# Replacements in a nanobody against a Natrialbaceae Tat protein

The target was the Tat (twin-arginine translocation) pathway signal sequence protein from Natrialbaceae, or possibly one domain of it.

Target sequence: MVSRRNLLTSIATLTSATLAGCSTFLEEESDRHYANMYNGAEKPHDFVVTVTNKAGETIFDHEYELGARSADENRIIDGTPREVTVTIDDTNPVQFPWAPRDGVGTYPEDGCSEGTSASLVIYYQMATEEEITPIYGCATVRDQ

Starting nanobody, numbered sequentially along the chain: EVQLVESGGGLVQAGGSLRLSCVASGITFDSIVMAWYRQPPGNERDWVATIVLGVTDYADSVKGRFTVSRDNAKNTLYLQMNSLEPEDTATYYCWDFKRNIWGQGTLVTVSS

A model of the two together, with the target as the first chain:
């Protein structure tokens, strides 16, 4: 243990017990979601993905630099998503609602089971089309 | 290490059907994206079908005749091939997008 007497006094007052109890076991299944970006093209592409909540606040903003036929999975979206915006390279953005229940994929009608949460796959260029396909499923909730 | 093993190929007459299987071993079958490709004799490998969390997409040449599906409990990817044509003759491969790994292939020969 740290042999610092003043730290022990301070630590006793602000012990991680409050934070450890809250942060460690406050993995909020309803407030944690996942983003996965798949580049299905045979060329590298850059994707900027932004997710906003009901209030229009940005709760996810990430730039993916992906090689041909590559992916980046399981990035955390903290909060309740409402709308997703994807910019491919320098093109005009594409917008779509966060809609796991009404979308395509394996997301169940009754929602994800306990210990799992909604996960979005953004798939660029299925087959010969240059388009974004949002696909929803469930992912195991994990601590960062 | 992860392996994909295809099976179910063989000789079939035109108009017939085959069901291919691809079994994953050495991993939990947790890949989000799986696909089927084929390599006709003397040609390059061509995309056939993709499945992403139950959402499917097909090459125009097989649309309506082929169906891709997966059974995660059995770690198996399937390709149901109906109304086979001689042009479908190829070695068929399954592919794991994330890991960029291929099976060894299963030969399908469609005779006229």
């Amino acid at each position: 243990m740290v042999s610092r007497r003043n730290l022990l006094t301070s630590i006793a007052t602000l012990t991680s017990a409050t934070l450890a109890g809250c942060s460690t076991f406050l993995e909020e299944e309803s407030d944690r979601h996942y983003a996965n970006m798949y580049n299905g093209a045979e060329k590298p592409h850059d994707f900027v993905v932004t997710v906003t909540n009901k209030a229009g606040e940005t709760i996810f903003d990430h730039e993916y630099e992906l090689g041909a036929r590559s992916a980046d999975e399981n990035r955390i979206i903290d909060g309740t998503p409402r709308e997703v915006t994807v910019t491919i390279d320098d093109t005009n953005p594409v917008q779509f609602p966060w809609a796991p229940r009404d979308g395509v994929g394996t997301y169940p009608e009754d929602g994800c089971s306990e210990g799992t949460s909604a996960s979005l796959v953004i798939y660029y260029q299925m087959a010969t089309e240059e388009e974004i396909t949002p696909i929803y499923g469930c992912a195991t909730v994990r601590d960062q | 290490e992860v392996q994909l093993v295809e099976s179910g190929g063989g000789l079939v007459q035109a108009g017939g059907s085959l069901r291919l299987s691809c079994v994953a071993s050495g991993i939990t079958f947790d890949s989000i994206v799986m696909a089927w490709y084929r390599q006709p004799p003397g040609n390059e490998r061509d995309w056939v079908a993709t499945i992403v969390l139950g959402v499917t997409d097909y090459a125009d040449s097989v649309k309506g005749r082929f169906t891709v599906s997966r059974d995660n409990a059995k770690n198996t990817l399937y390709l149901q091939m109906n109304s086979l044509e001689p042009e479908d003759t190829a070695t068929y491969y399954c592919w794991d997008f994330k890991r960029n790994i291929w099976g060894q292939g299963t030969l399908v020969t469609v005779s006229s």

All structures and effects on binding were computed, and none was tested by experiment.

## V33R

We began with V33R in the nanobody's CDR1, which was predicted to impair binding. Valine had rested against target Y38 and Y123, but arginine kept only Y38. Binder F97 also lost target Y38, R69 and S70 while gaining E73, so the long, charged side chain may have disturbed nearby packing. The starting design remained our baseline, the best design so far.

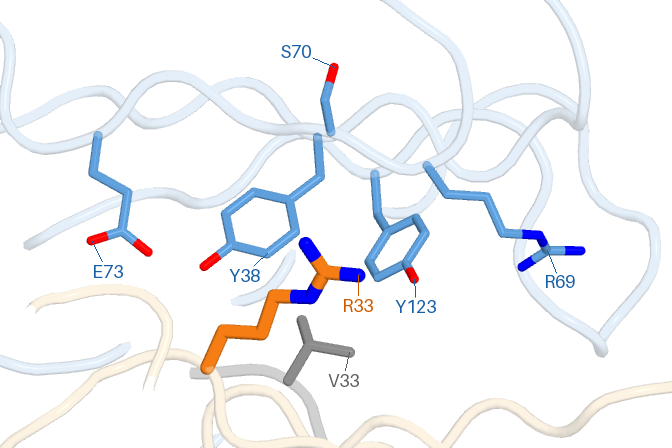
V33R is shown with the old side chain in gray, the new one in orange, and target Y38, R69, S70, E73 and Y123 in blue. In every panel, a dashed line is a polar contact in that particular model; the text goes by what most predictions agree on, which may be fewer bonds.

## T56A and K98Y

With T56A and K98Y, predicted affinity rose. Position 56 in CDR2 had no steady target contact before or after. In CDR3, lysine's salt bridge to target E73 gave way to tyrosine packing along A71, D72 and E73. A broad ring may have suited that stretch better than a charge, though neither replacement was tried alone. Both entered the baseline.

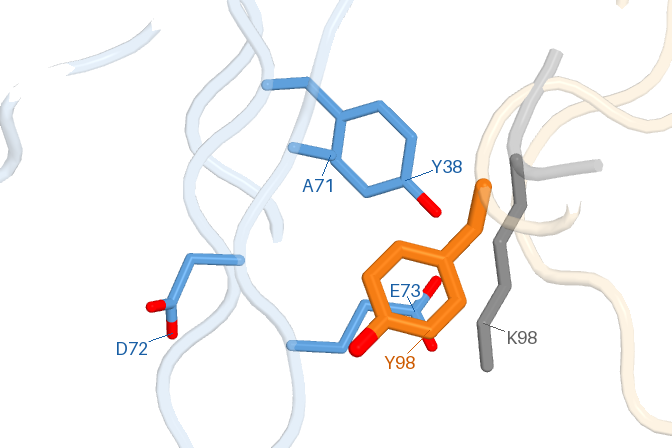
K98Y is shown beside target Y38, A71, D72 and E73.

## L53F and F97L

The next pair, L53F and F97L, was expected to enhance affinity. In CDR2, leucine had touched target V121 and I135; phenylalanine also reached S119, Y136, G137 and C138, plausibly covering the strands more fully. In CDR3, the smaller L97 kept target Y38, S70 and A71 but gave up G40, R69 and Y123.

Elsewhere, binder D30 gained a salt bridge to target R142, and binder I32 traded some packing for a backbone hydrogen bond to target E73. Both replacements were carried forward, their separate effects unknown.

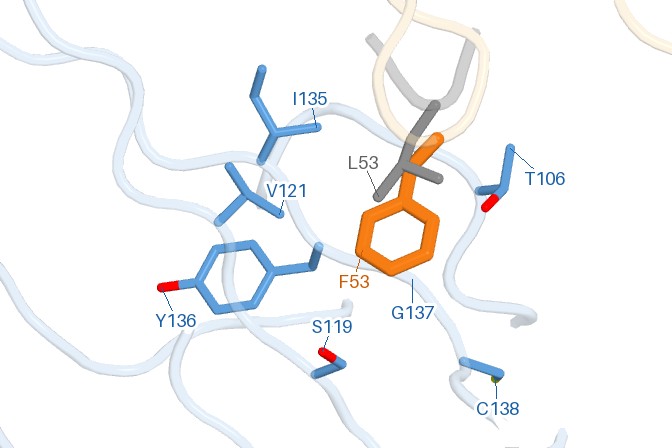
L53F appears among target S119, V121 and I135 through C138.

## F29S

F29S was predicted to improve binding. Neither side chain at this CDR1 position made steady contact with the target, so the effect was probably indirect. The backbones of binder D30, F53 and Y98 gained hydrogen bonds to target N74, T106 and E73, respectively, while the salt bridge to R142 disappeared. Removing the ring may have let the loops settle differently. S29 joined the baseline.

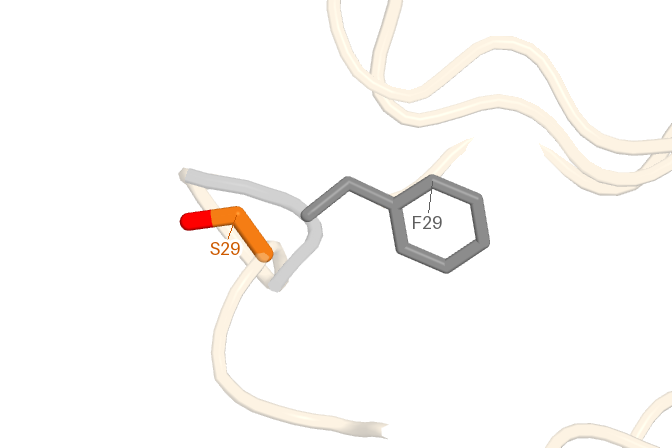
F29S is shown with no target residue close enough to draw.

## I32L and L97Y

Together, I32L and L97Y were expected to hurt. Binder position 32 shifted its packing from target N36 to E73, V121 and A139, and the new tyrosine added a hydrogen bond to target Y38. However, binder V33 lost target A71, binder V52 lost I135, and binder Y98 lost its backbone bond to E73. Those losses may have outweighed the gains, and the baseline stayed.

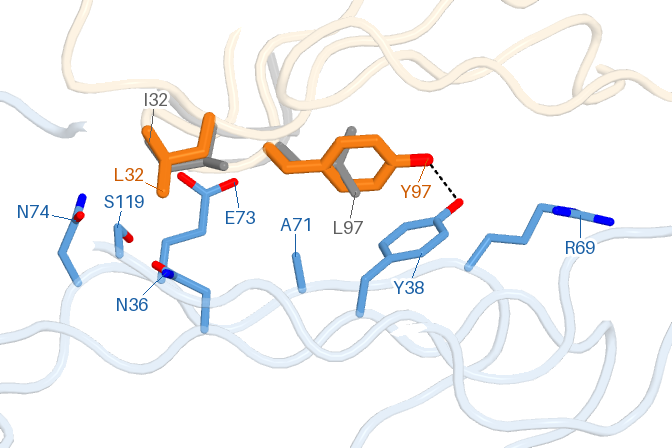
I32L and L97Y appear with target N36, Y38, A71 and E73.

## F53Y and G54F

Predicted affinity fell sharply with F53Y and G54F. Tyrosine made a hydrogen bond to target S119 but lost the packing on I135 and the backbone pairing with T106. Binder F54 now leaned on T106, which glycine had only grazed, and two CDR1 backbone bonds vanished. Either the hydroxyl or the bulk replacing a flexible glycine could have displaced CDR2. Neither was kept.

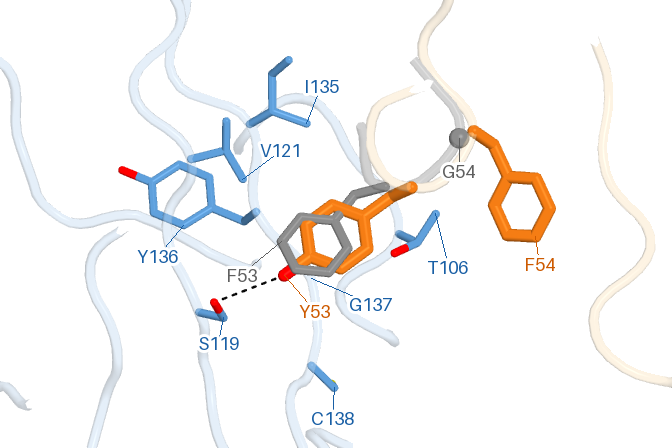
F53Y and G54F are drawn with target T106, S119, V121 and I135.

## L97M and Y98R

This step, L97M with Y98R, was predicted to be harmful. Methionine touched the same target residues as leucine. Arginine, however, merely brushed target E73 and N74, where tyrosine had packed while making hydrogen bonds to E73 and R142. The contacts pointed to the missing ring as the likelier cause, and the baseline held.

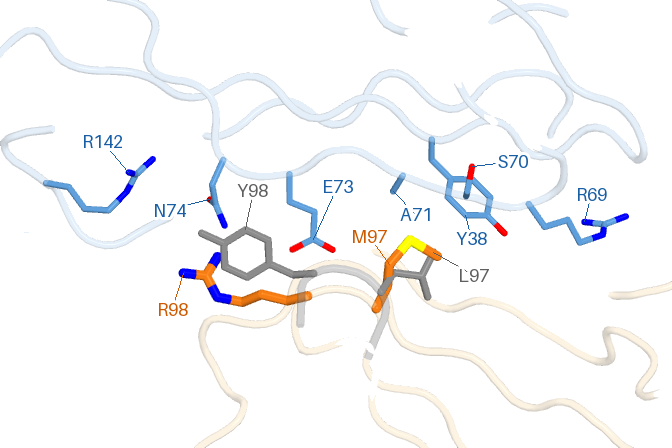
L97M and Y98R appear near target Y38, A71, E73, N74 and R142.

## V33A and D57S

V33A with D57S was expected to reduce affinity greatly. Alanine retained target Y38 but lost A71 and E73. In CDR2, aspartate had formed hydrogen bonds to target Y123 and the backbone of A127, whereas serine only rested on M126. Both new side chains may have been too short for their old partners, and both were dropped.

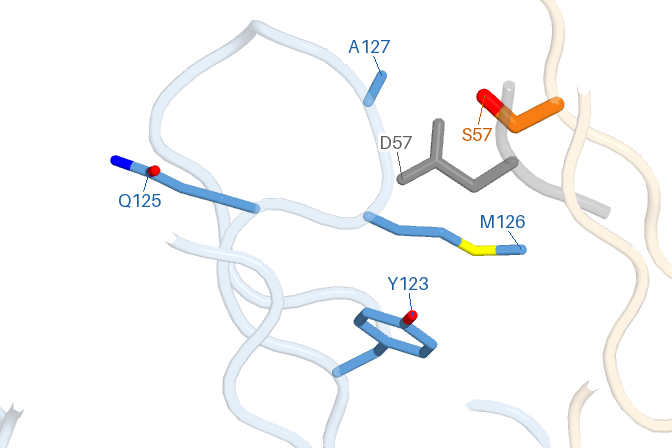
D57S is shown with target Y123, Q125, M126 and A127.

## D57A and Y98H

Combining D57A and Y98H was predicted to impair binding severely. Alanine still touched target Y123, but its methyl group could not reproduce aspartate's hydrogen bonds. Histidine bonded to target E73, yet lacked tyrosine's packing and its link to R142. Two separate patches seemed to weaken at once, so the baseline stood.

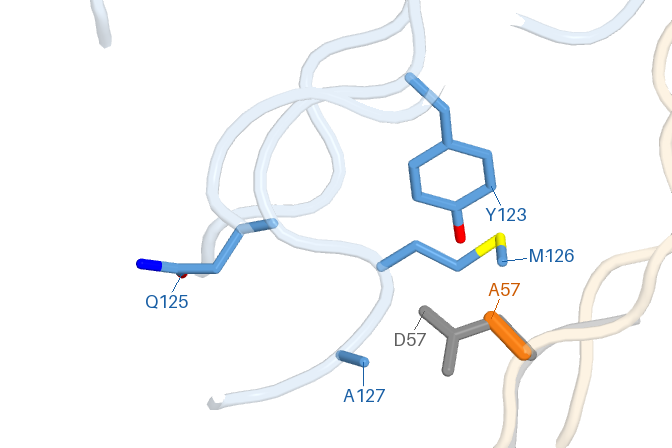
D57A is drawn beside target Y123, Q125, M126 and A127.

## D30Q and S31R

After D30Q and S31R in CDR1, predicted affinity fell steeply. Arginine formed a salt bridge with target E73, which serine had scarcely reached. But binder position 30 lost its backbone bond to target N74, and binder V33 and Y98 each lost a contact with E73. Arginine may have competed for an already well-engaged glutamate. The pair was discarded.

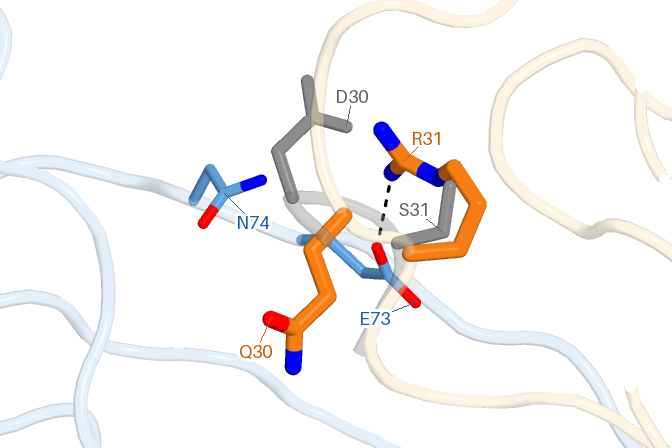
D30Q and S31R appear with target E73 and N74.

## V52L and F53Q

V52L and F53Q were expected to reduce affinity. Leucine added target Y38 to valine's partners, V121, Y123 and I135. Glutamine made hydrogen bonds to the target backbone at S119, I135 and G137, but no longer packed against S119 or I135. Binder D57 also lost its bond to target A127. Polar groups must shed water to bond, so the new links may not have repaid the losses. The baseline was unchanged.

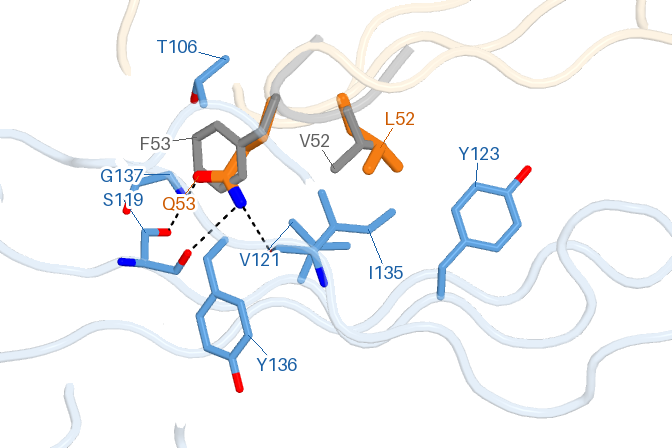
V52L and F53Q are shown among target S119, V121, Y123, I135 and G137.

## V52I and V55L

The CDR2 pair V52I and V55L was predicted to be very harmful. Isoleucine added target Y38, and leucine kept target V104, M126 and I135. Yet binder F53 and Y98 lost their backbone bonds to target T106 and E73. One extra carbon at each site may have crowded a close fit, although the contacts hardly explained so large an effect. Both valines stayed.

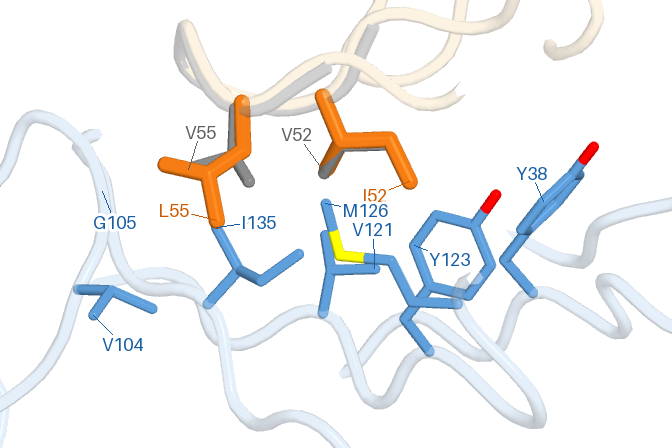
V52I and V55L appear with target Y38, V104, V121, M126 and I135.

## G54A and D57T

G54A with D57T was expected to hurt considerably. Alanine, like glycine, only skimmed target T106, but neighboring binder F53 lost its backbone pairing there. Threonine preserved the hydrogen bond to target Y123 while losing the one to A127, suggesting that a hydroxyl only partly replaced the carboxylate. Neither replacement was retained.

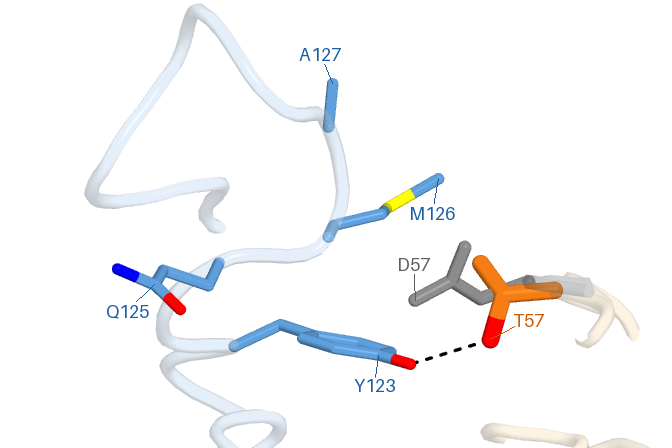
D57T is shown near target Y123, Q125, M126 and A127.

## S31D and Y98L

A large fall in predicted affinity followed S31D and Y98L. Binder position 31 remained marginal, grazing target A139 instead of E73. Leucine made only glancing contacts where tyrosine had engaged target E73, N74 and R142, and two CDR1 backbone bonds disappeared. Hydrophobicity alone seemed insufficient at 98, though the added negative charge could also have contributed. We kept the baseline.

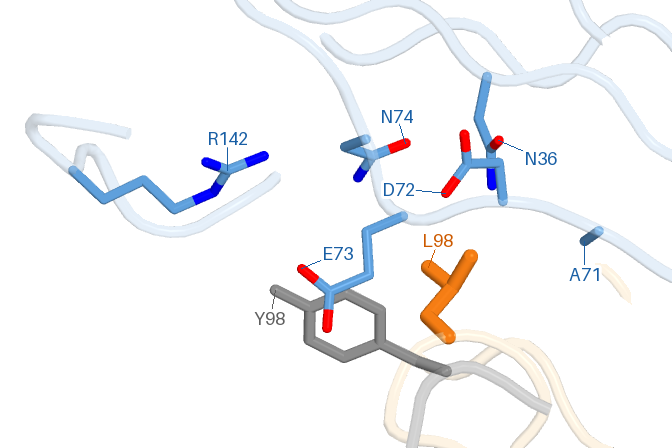
Y98L is drawn with target N36, A71 through N74, and R142.

## L97Y

On its own, L97Y was predicted to impair binding. Tyrosine kept leucine's packing, reached target R69 and formed a hydrogen bond with Y38. As in its pairing with I32L, binder V33 lost target A71 and binder Y98 lost its backbone bond to target E73. The repeated losses suggested that the larger side chain unsettled its neighbors. Leucine stayed.

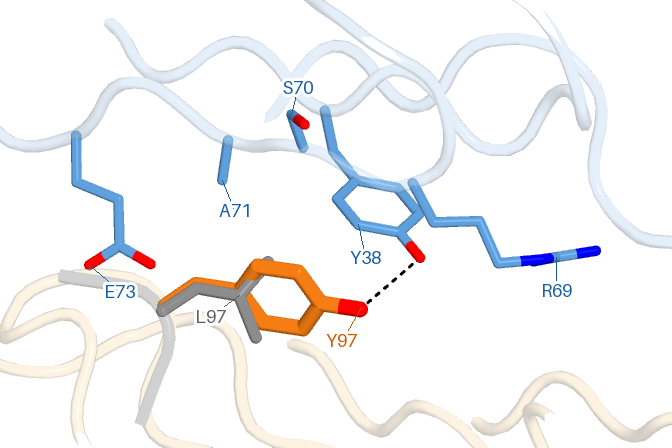
L97Y appears beside target Y38, R69, S70, A71 and E73.

## I32T and F53W

I32T with F53W was predicted to be harmless, with no clear gain. Threonine preserved isoleucine's contacts and added target V121. Tryptophan covered phenylalanine's patch plus target L120, but packed against T106 instead of pairing with its backbone. Binder Y98 also lost its bond to target E73. Extra packing may have balanced the lost bonds, and the baseline remained.

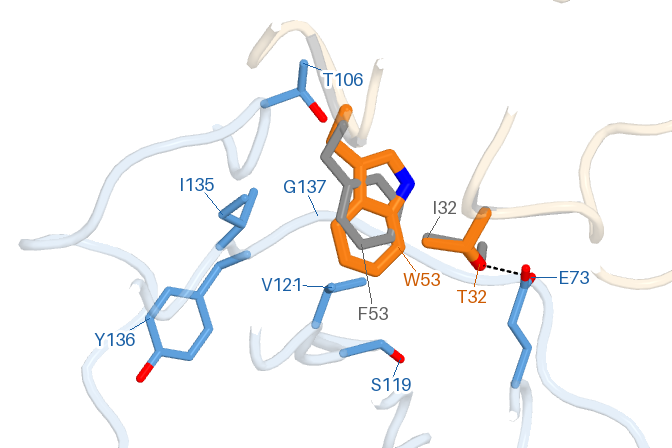
I32T and F53W are shown with target E73, T106, V121 and I135.

## A56R and D57G

A56R and D57G were expected to reduce affinity substantially. Arginine, like alanine, hardly reached target M126. Glycine gave up aspartate's packing and its hydrogen bonds to target Y123 and A127, and two CDR1 backbone bonds went too. The missing aspartate was again a likely cause, and the pair was left behind.

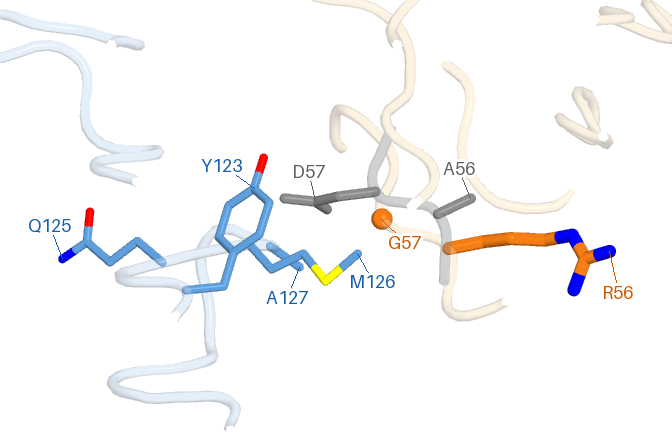
A56R and D57G appear with target Y123, Q125, M126 and A127.

## The design with F29S, L53F, T56A, F97L and K98Y

The best design carried these five replacements. Its predicted binding was far better than at the start, and its interface was modeled with confidence.

Final sequence: EVQLVESGGGLVQAGGSLRLSCVASGITSDSIVMAWYRQPPGNERDWVATIVFGVADYADSVKGRFTVSRDNAKNTLYLQMNSLEPEDTATYYCWDLYRNIWGQGTLVTVSS

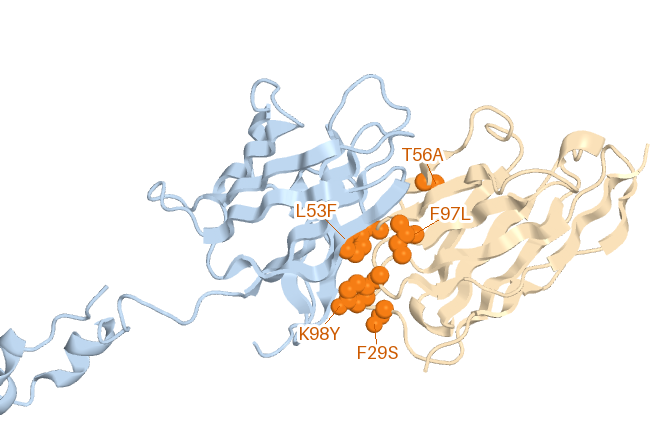
The final complex is shown with the target in pale blue, the binder in pale orange and the changed side chains as orange spheres.

So what did this target want? In CDR2, the predictions favored a hydrophobic aromatic, phenylalanine or perhaps tryptophan, at 53, over target V121 and I135 through G137. Around it they favored compact valines at 52 and 55, glycine at 54, and aspartate at 57 to bond with target Y123 and A127. Every step that removed D57 was predicted to be very harmful, although each included a second replacement.

In CDR3, they favored leucine at 97 against target Y38, S70 and A71, and tyrosine at 98 against E73, N74 and R142. In CDR1, they favored serine over phenylalanine at 29, valine at 33, and a backbone placed to bond with target E73 and N74.

Most of these preferences came from paired replacements and remained inferences. The predictions argued against arginine at 33, tyrosine at 97, extra bulk around binder F53, and new side-chain bonds gained at the expense of existing packing and backbone hydrogen bonds.